# Editing a nanobody against a SnoaL-like polyketide cyclase

The starting design was a nanobody with all three binding loops resting on its target, a SnoaL-like polyketide cyclase. All structures and outcomes described here were computed, not measured.

Target sequence: MNRAENNTAIMKQFEIMINTADEALSRKLISEKASFFTPASPVPLYGGKGYLSVVHWMRQGFSDVQWKLEEMVAAEDKVAVRWTMTGTHDGDFLGIKATGKKISVCVMNFYYFDEDGKISNDIAAEGMIGILRGIGAMDR

Starting binder: EVQLVESGGGLVQPGRSLTLSCAASGFTVRTHWTGWYRQAPGKQRELVAAIFPLVTQYADSVKGRFTISRDNAKNSIYLQMNSLRPEDTALYYCAAFILLEVKMYWGQGTQVTVSS

Backbone model:
């Protein structure tokens, strides 16, 4: 199996990991030195625990949150993934009380792989929220 | 609005323990990144410990000695400082990152002095 095919197989396991919050799988798939930024943290998060922390953060507001892997484009050192993230807003999230509304959100990431075939970094699309934040339209 | 109020600082001897508390209002500690920073005279402010839902992070200089924790019911965070050393002497700040504002909020600081 070439590296691109192996990276694709890793992303299918990553889908299981984030949908089940599987700690053992997170250590298997993600480098201990992996670092990434999430909008919720002013400093990088690290490793499988970092990823699972974001999953659990989402579950605070969306107890049924799920990510469906829609498509992938793989290369030797990276995979681009398009997800559909769904959930029901059933808990307090960012100080917003549960609305009961359902979400269905397109999410896109590039995942980068180290020489051991583990995820070492990712970059998430910010979209319109990045623009609005950058011009201060979300300041209180 | 958002406020962070630290307490628990003081003068202690090397090797002793101290607990810092930070009472938060205007946001919930359960759903936000929070942490402790410190600043010694003439030094830059440095991250000491941080807490986010499932993870804690520590500066290398305090690992094994300091523990950050959170009480969601009291909307507070704590820093348990054990085996204190003179180099831990600093003004300690509670901090929170408010995502919707993209802004770090700080308390007024509480002084910790470790000396014989």
């Amino acid at each position: 199996m070439n590296r691109a095919e192996n990276n694709t197989a890793i992303m299918k396991q990553f889908e299981i990991m984030i949908n089940t919050a599987d700690e053992a799988l997170s250590r298997k798939l993600i480098s201990e030195k992996a670092s990434f930024f999430t909008p919720a943290s002013p400093v990088p998060l690290y490793g499988g625990k970092g990823y699972l922390s974001v999953v659990h953060w989402m579950r605070q507001g969306f107890s049924d949150v799920q990510w469906k892997l829609e498509e992938m484009v793989a290369a030797e050192d990276k995979v681009a993934v398009r997800w559909t993230m769904t959930g029901t807003h059933d808990g307090d999230f960012l100080g917003i009380k549960a609305t009961g509304k359902k979400i269905s959100v397109c999410v896109m990431n590039f995942y980068y792989f180290d020489e051991d075939g583990k995820i070492s970094n990712d970059i998430a699309a910010e979209g319109m929220i990045g623009i609005l934040r950058g011009i201060g339209a979300m300041d209180r | 609005e958002v406020q962070l109020v630290e307490s628990g600082g003081g003068l202690v001897q090397p090797g002793r323990s101290l607990t810092l508390s930070c009472a938060a209002s205007g946001f919930t500690v359960r759903t936000h990144w929070t942490g402790w920073y410190r600043q010694a005279p003439g030094k830059q402010r440095e991250l000491v410990a941080a807490i986010f839902p499932l993870v804690t992070q520590y500066a290398d200089s305090v690992k094994g000695r300091f523990t950050i924790s959170r009480d969601n019911a009291k909307n507070s965070i704590y820093l348990q400082m054990n085996s204190l050393r003179p180099e831990d002497t600093a003004l300690y700040y509670c901090a929170a990152f408010i995502l919707l504002e993209v802004k770090m909020y700080w308390g007024q600081g509480t002084q910790v002095t470790v000396s014989s």

Numbering is sequential along each chain, not an antibody scheme. Binder Trp33 (CDR1), Phe97 and Met104 (CDR3) gathered around Pro42 in the target's Pro39–Val43 loop. CDR2 lay along the target helix bearing Ser53 and Trp57, while CDR3 also reached target Leu94 and Arg133. This design was the first baseline, meaning the best design so far, from which each round began.

## Round 1: W33Y + V55E

Binder Trp33 had rested on target Ser41, Pro42 and Val43, and binder Val55 on target Lys49 and Ser53. In the W33Y + V55E variant, predicted binding was far weaker than in the baseline. No reliable pose emerged to show whether the smaller ring or the new charge mattered more.

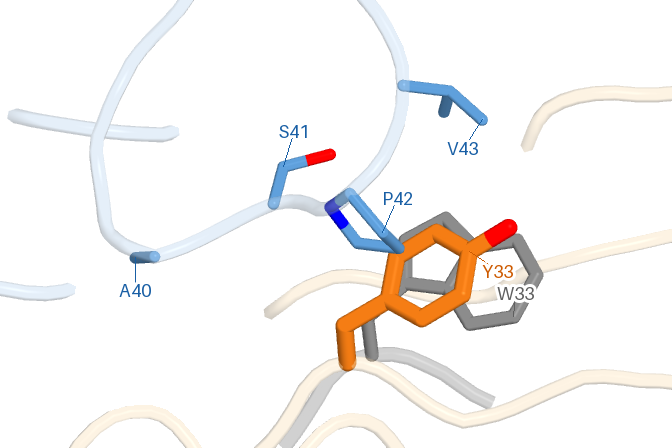
W33Y beside target Ala40 through Val43, with the old side chain gray, the new one orange and target residues blue. Dashes in these pictures mark polar contacts in a single prediction; a bond that most other predictions lack is treated as absent in the text.

## Round 2: F52T + P53L + F97Q

Binder Phe52 had bridged target Ala40, Leu45, Ser53 and Trp57. Binder Pro53 also met that tryptophan, and binder Phe97 covered target Ala40 through Pro42. With these edits, predicted affinity fell sharply. The binder could not be placed with confidence, perhaps because removing two aromatic rings cost too much nonpolar surface.

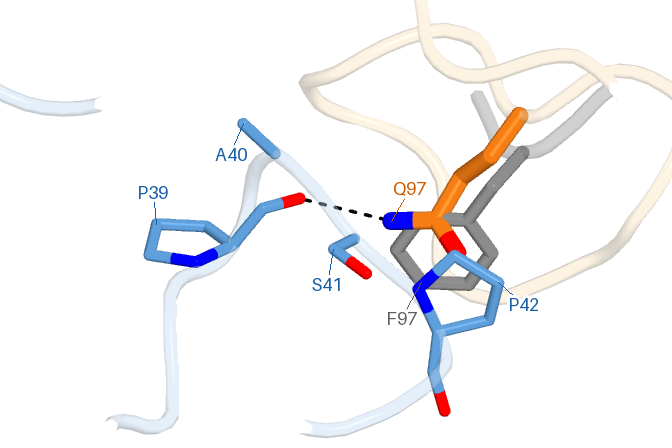
F97Q beside target Pro39 through Pro42.

## Round 3: L54I + F97W

Binder Leu54 had touched target Leu52, Ser53 and His56, and binder Phe97 target Ala40 through Pro42. The pair of edits was a large predicted improvement on the baseline, and both were carried forward.

Binder Ile54 kept leucine's contacts. Binder Trp97 kept its packing and added a hydrogen bond to the target's Pro39 backbone. Unlike phenylalanine, tryptophan has a ring NH to offer a carbonyl. That is a plausible source of the gain, although L54I may have contributed.

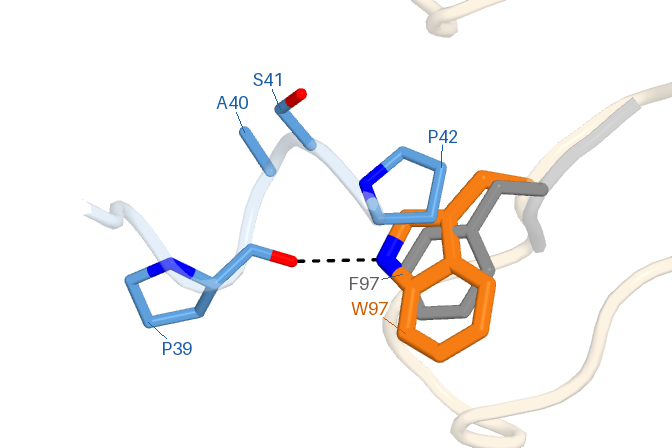
F97W beside target Pro39 through Pro42.

## Round 4: T31A + W33R

Binder Thr31 had made a backbone hydrogen bond to target Trp57, while binder Trp33 covered target Ser41 through Val43. In this variant, modelled binding was much weaker than in the baseline, and no dependable pose was found. Alanine can still bond through its backbone, so suspicion fell mainly on trading a broad ring for flexible, charged arginine.

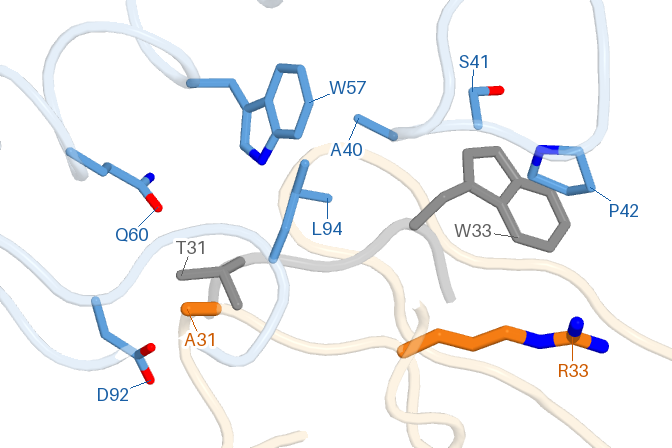
T31A + W33R with target Ser41, Pro42, Trp57 and Gln60.

## Round 5: Q57E + L99F

Binder Gln57 had only grazed target Val43 through Tyr46, while binder Leu99 sat among target Pro39, Trp57 and Leu94. After these edits, computed affinity fell.

Binder Glu57 found no lasting partner. Binder Phe99 left target Trp57 but gained target Ala40 and Arg133, with a backbone hydrogen bond to the latter. Elsewhere, binder Ile54 lost its backbone bond to target Ser53, and binder Arg30 bonded to the target's Asp92 backbone. These mixed changes singled out no cause.

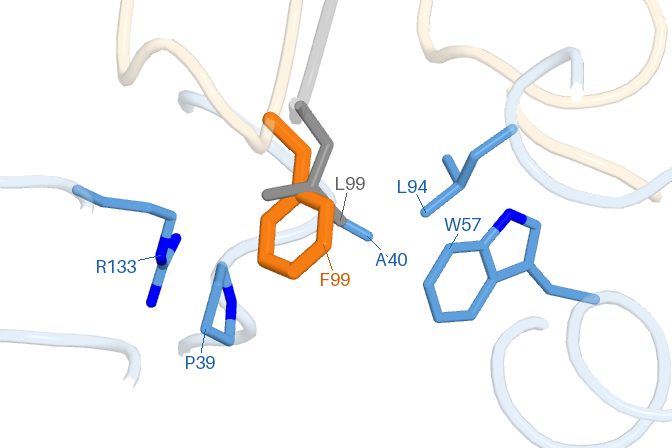
L99F among target Pro39, Ala40, Trp57, Leu94 and Arg133.

## Round 6: R30S + P53E + W97F

Binder Arg30 had bonded through its backbone to target Gln60, binder Pro53 had touched target Trp57, and binder Trp97 had bonded to target Pro39. The combination was a predicted regression from the baseline.

Binder Ser30 kept the backbone bond, and binder Glu53 added a hydrogen bond to target Gln60. However, binder Phe97 lost target Pro39 and Ser41, and binder Val55 left target Ser53. These losses probably outweighed the new bond.

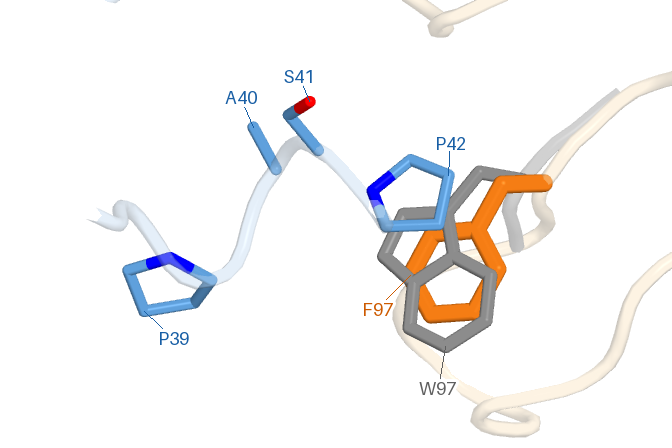
W97F beside target Pro39 through Pro42.

## Round 7: F52N + V55W

Binder Phe52 had nestled among target Ala40, Leu45, Ser53, Val54 and Trp57, with binder Val55 against target Ser53. This variant was predicted to bind far more weakly than the baseline.

Binder Asn52 retained only target Trp57, and binder residues 30 and 31 lost their backbone bonds. Binder Trp55 reached target Leu45, and binder Arg30 formed a salt bridge with target Asp92. Apparently neither could compensate for a small polar residue in a largely nonpolar site.

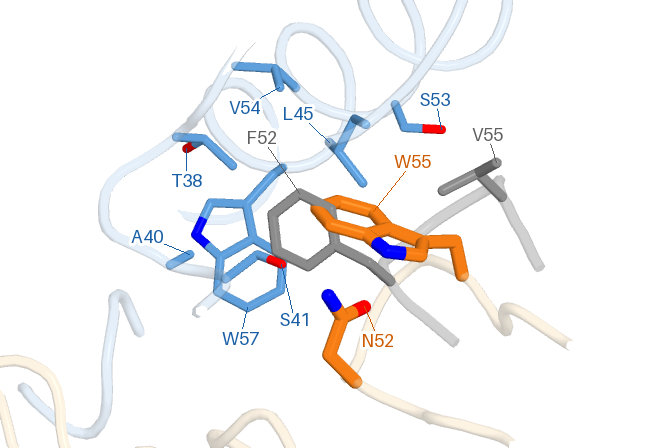
F52N + V55W with target Ala40, Leu45, Ser53, Val54 and Trp57.

## Round 8: T31N + P53A + I54G

Binder Thr31 and Pro53 had both contacted target Trp57, and binder Ile54 had lain on target Leu52, Ser53 and His56. With these edits, predicted affinity rose, and all three entered the baseline.

Binder Asn31 kept the backbone bond and added a hydrogen bond to target Gln60. Binder Ala53 touched target Ser53 and Trp57, while binder Gly54 made no stable contact. The amide's reach and a less constrained CDR2 may have outweighed the lost packing. A favorable combination need not mean that every edit helped.

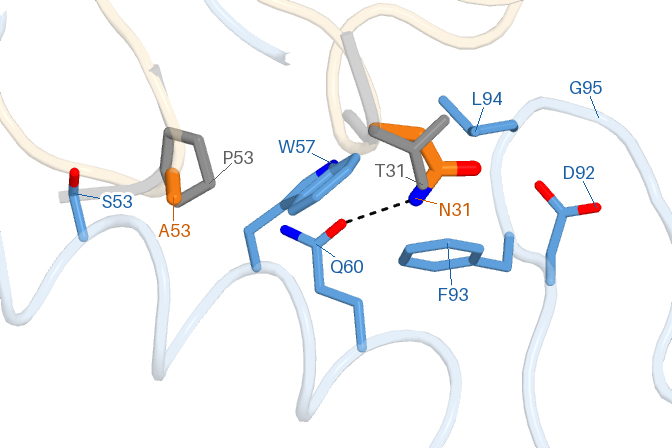
T31N + P53A with target Ser53, Trp57 and Gln60.

## Round 9: R30K + F52W + E101D

Binder Arg30 had held target Gln60, binder Phe52 had sat between the target's loop and helix, and binder Glu101 had formed a salt bridge with target Arg140. The computed result was a step down from the baseline.

Binder Lys30 scarcely reached target Gln60, and binder Asp101 kept the bridge but lost its packing. Binder Trp52 added target Thr38, while binder Leu99 lost target Trp57. The larger ring may have disturbed its neighbors, though the shorter charged residues could also have been responsible.

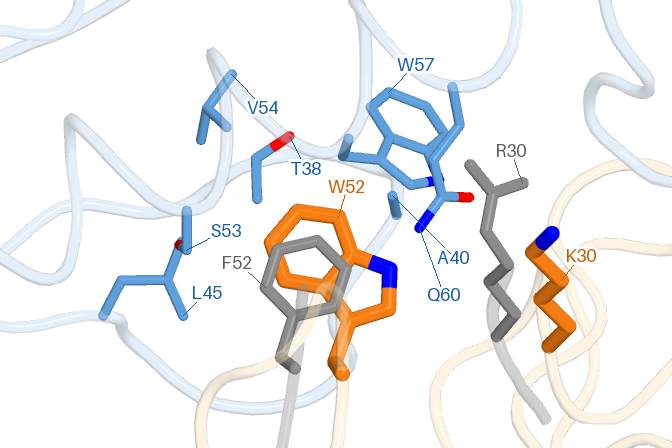
R30K + F52W with target Thr38, Leu45, Trp57 and Gln60.

## Round 10: N31T + W97F

Binder Asn31 had hydrogen-bonded to target Gln60, and binder Trp97 to the target's Pro39 backbone. With both starting residues restored, predicted binding was weaker than in the baseline. Those two bonds vanished while the other contacts stayed, suggesting that at least one of them mattered.

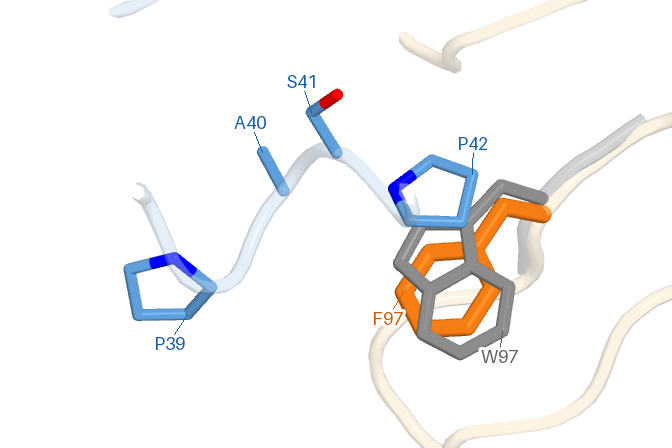
W97F with target Pro39, Ala40, Ser41 and Pro42.

## Round 11: T28I + W33Y + V102P

Binder Thr28 had brushed target Asp92, binder Trp33 had covered target Ser41 through Val43, and binder Val102 had met target Arg133. Following these edits, modelled affinity dropped steeply.

Binder Ile28 packed against target Asp92, and the other two positions kept their partners, so the contacts did not explain the drop. Touching the same residues need not mean fitting them equally well.

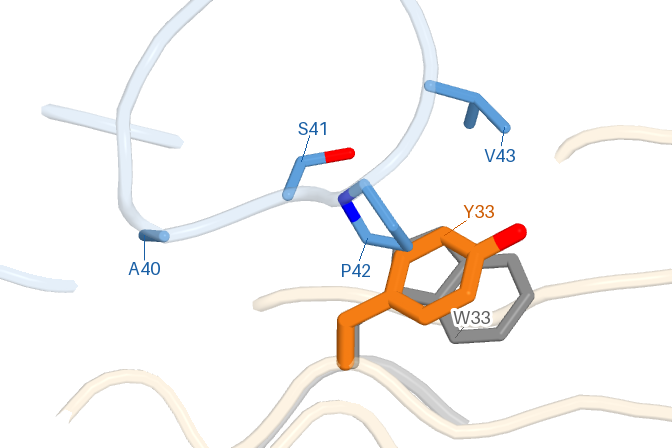
W33Y beside target Ala40 through Val43.

## Round 12: N31F + V55I

Binder Asn31 had bonded to target Trp57 and Gln60, and binder Val55 had touched target Lys49 and Ser53. This pair was a predicted setback relative to the baseline.

Binder Phe31 spread over target Gln60, Asp92 and Leu94, but its ring could not replace the amide's hydrogen bond. Binder Arg30, Phe52 and Ile55 lost target Gln60, Val54 and Lys49, respectively. Added bulk seemed a poor exchange for the polar contacts.

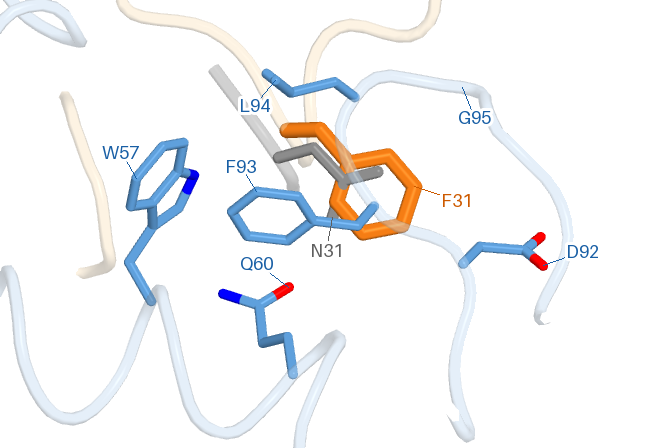
N31F among target Trp57, Gln60, Asp92 and Leu94.

## Round 13: T28R + W33Y + A53Y

Binder Thr28 had skimmed target Asp92, binder Trp33 had lain over the target's Pro42 loop, and binder Ala53 had fitted against target Ser53 and Trp57. In this variant, computed binding was far weaker than in the baseline. There was no trustworthy pose, so crowding at binder position 53 and poorer loop coverage remained guesses.

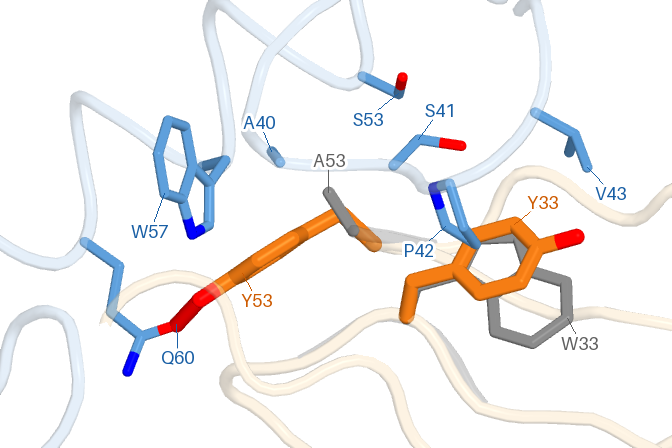
W33Y + A53Y with target Pro42, Val43, Ser53 and Trp57.

## Round 14: W33F + A53P + W97F

Binder Trp33 and Trp97 had shared target Ser41 and Pro42, while binder Ala53 touched target Ser53 and Trp57. These edits lowered predicted affinity greatly.

Both phenylalanines still met the loop, but the bond to target Pro39 disappeared. Binder Pro53 touched target His56, Trp57 and Gln60, and binder Gln57 gained target Leu45 and Tyr46. Binder His32 and Phe52 lost target Leu94 and Val54, respectively. Smaller rings and a stiffer CDR2 may have reseated the binder less favorably.

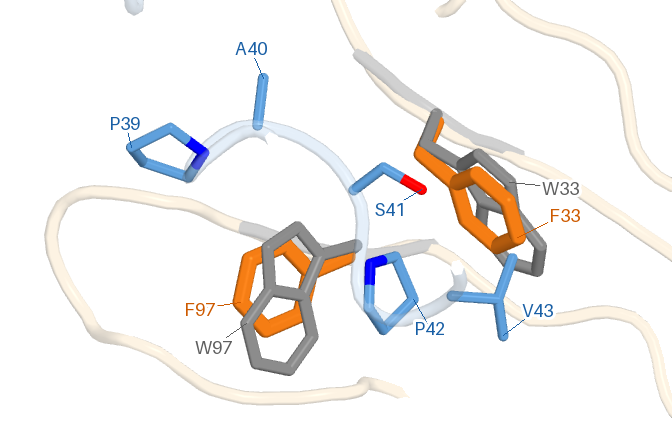
W33F + W97F beside target Pro39 through Val43.

## Round 15: V55T + L99F + V102G

Binder Val55 had touched target Lys49 and Ser53; binder Leu99, target Pro39, Ala40, Trp57 and Leu94; and binder Val102, target Arg133. The prediction was essentially no change from the baseline, which was retained.

Binder Phe99 added packing and a backbone bond with target Arg133. Binder Gly26 gained a bond to target Arg140, and binder Asn31 reached target Phe93 and Leu94. Binder Thr55 and Gly102 made only glancing contact, so gains and losses probably cancelled.

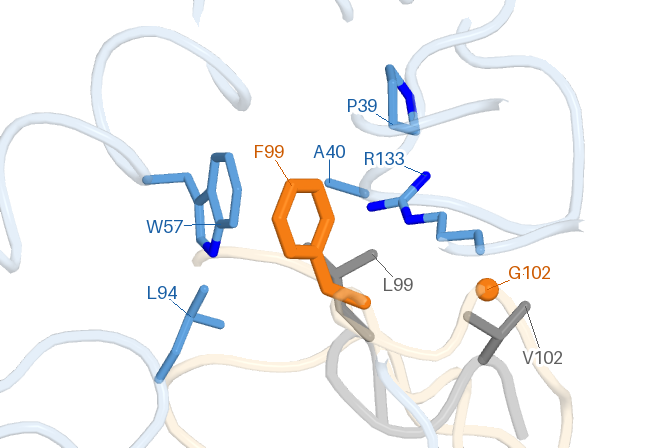
L99F + V102G among target Pro39, Trp57, Leu94 and Arg133.

## Round 16: G54I + V55T + V102W

Binder Gly54 had lacked a steady partner, binder Val55 had touched target Lys49 and Ser53, and binder Val102 had met target Arg133. In this variant, predicted binding was stronger than in the baseline, and all three edits were kept.

Binder Ile54 restored packing against target Leu52, Ser53 and His56. Binder Thr55, shaped like valine but bearing a hydroxyl, bonded to target Ser53 through both backbone and side chain. Binder Trp102 spanned target Pro39 and Arg133. Together these likely outweighed binder Phe52 losing target Val54.

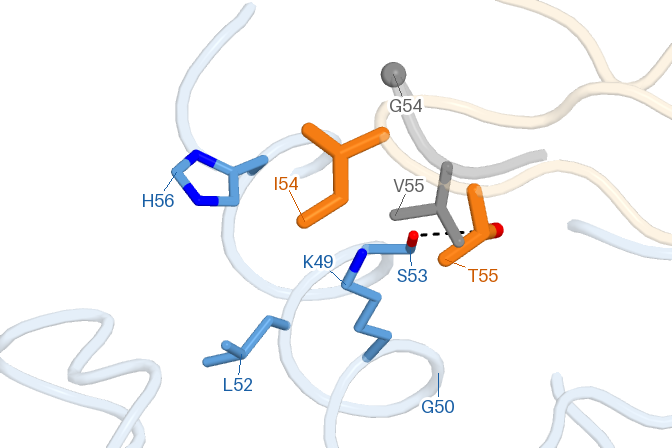
G54I + V55T beside target Lys49, Leu52, Ser53 and His56.

## Round 17: R30Q + W97H + E101W

Binder Arg30 had leaned on target Gln60, binder Trp97 had engaged target Pro39 through Pro42, and binder Glu101 had just reached target Met138. With these edits, expected affinity fell a long way.

Binder His97 retained only target Pro42, binder Gln30 kept only its backbone bond, and binder Leu100 left target Leu94. Binder Trp101 did meet target Arg140. Histidine's smaller, more polar ring probably covered too little of the loop, though it was not tested alone.

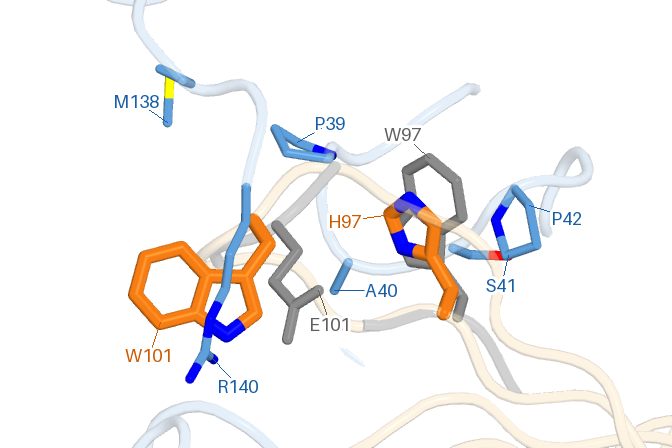
W97H + E101W with target Pro39 through Pro42, Met138 and Arg140.

## Round 18: T55V + L99F + W102E

Binder Thr55 had bonded to target Ser53, binder Leu99 had touched target Pro39, Trp57 and Leu94, and binder Trp102 had covered target Pro39 and Arg133. The set was a modelled regression from the baseline.

Binder Val55 lost the hydrogen bonds. Binder Glu102 formed a salt bridge with target Arg133, but left target Pro39 and sat near the like charge of target Glu126. These costs apparently exceeded the gains, which included binder Phe99 reaching target Arg133 and new contacts with target Met138 through Arg140.

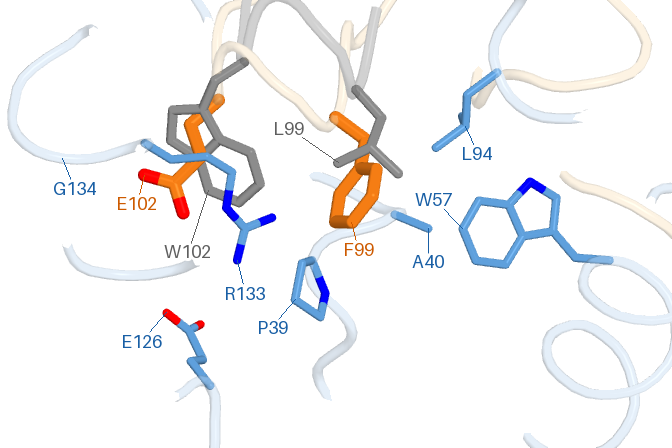
L99F + W102E with target Pro39, Trp57, Glu126 and Arg133.

## The resulting design

The best design came from round 16 and was predicted to bind far better than the start. Its net edits were T31N + P53A + L54I + V55T + F97W + V102W.

Final binder: EVQLVESGGGLVQPGRSLTLSCAASGFTVRNHWTGWYRQAPGKQRELVAAIFAITTQYADSVKGRFTISRDNAKNSIYLQMNSLRPEDTALYYCAAWILLEWKMYWGQGTQVTVSS

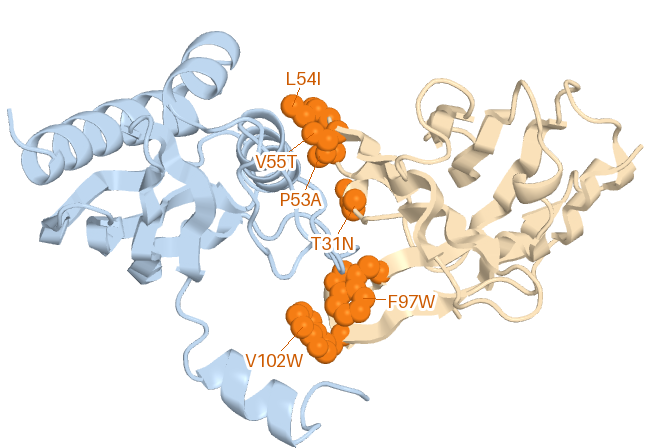
The whole final complex, with the target pale blue, the binder pale orange and side chains differing from the start as orange spheres.

## What this target wants from a binder

Because edits always came in groups, preferences at single positions are inferences. Most consistently, the predictions favored tryptophans at binder positions 33 and 97, covering the target's Pro42 loop, with the latter donating a hydrogen bond to the target's Pro39 backbone.

Along the target helix, they favored binder Phe52 in the largely nonpolar site, a small Ala53, a hydrophobic Ile54 and a hydrogen-bonding Thr55. Binder Arg30 and Asn31 suited target Gln60. In CDR3, binder Leu99 and Leu100 covered target Leu94, and a broad ring at binder position 102 linked target Pro39 and Arg133.

The predictions argued against smaller rings or polar replacements at binder positions 33 and 97, small polar residues at 52, and bulk that sacrifices a hydrogen bond at 31. Binder Phe99 added contacts but never appeared in an improved design, and an acid at binder position 102 risked repulsion from target Glu126. New contacts seemed to pay only when the central aromatic packing stayed intact.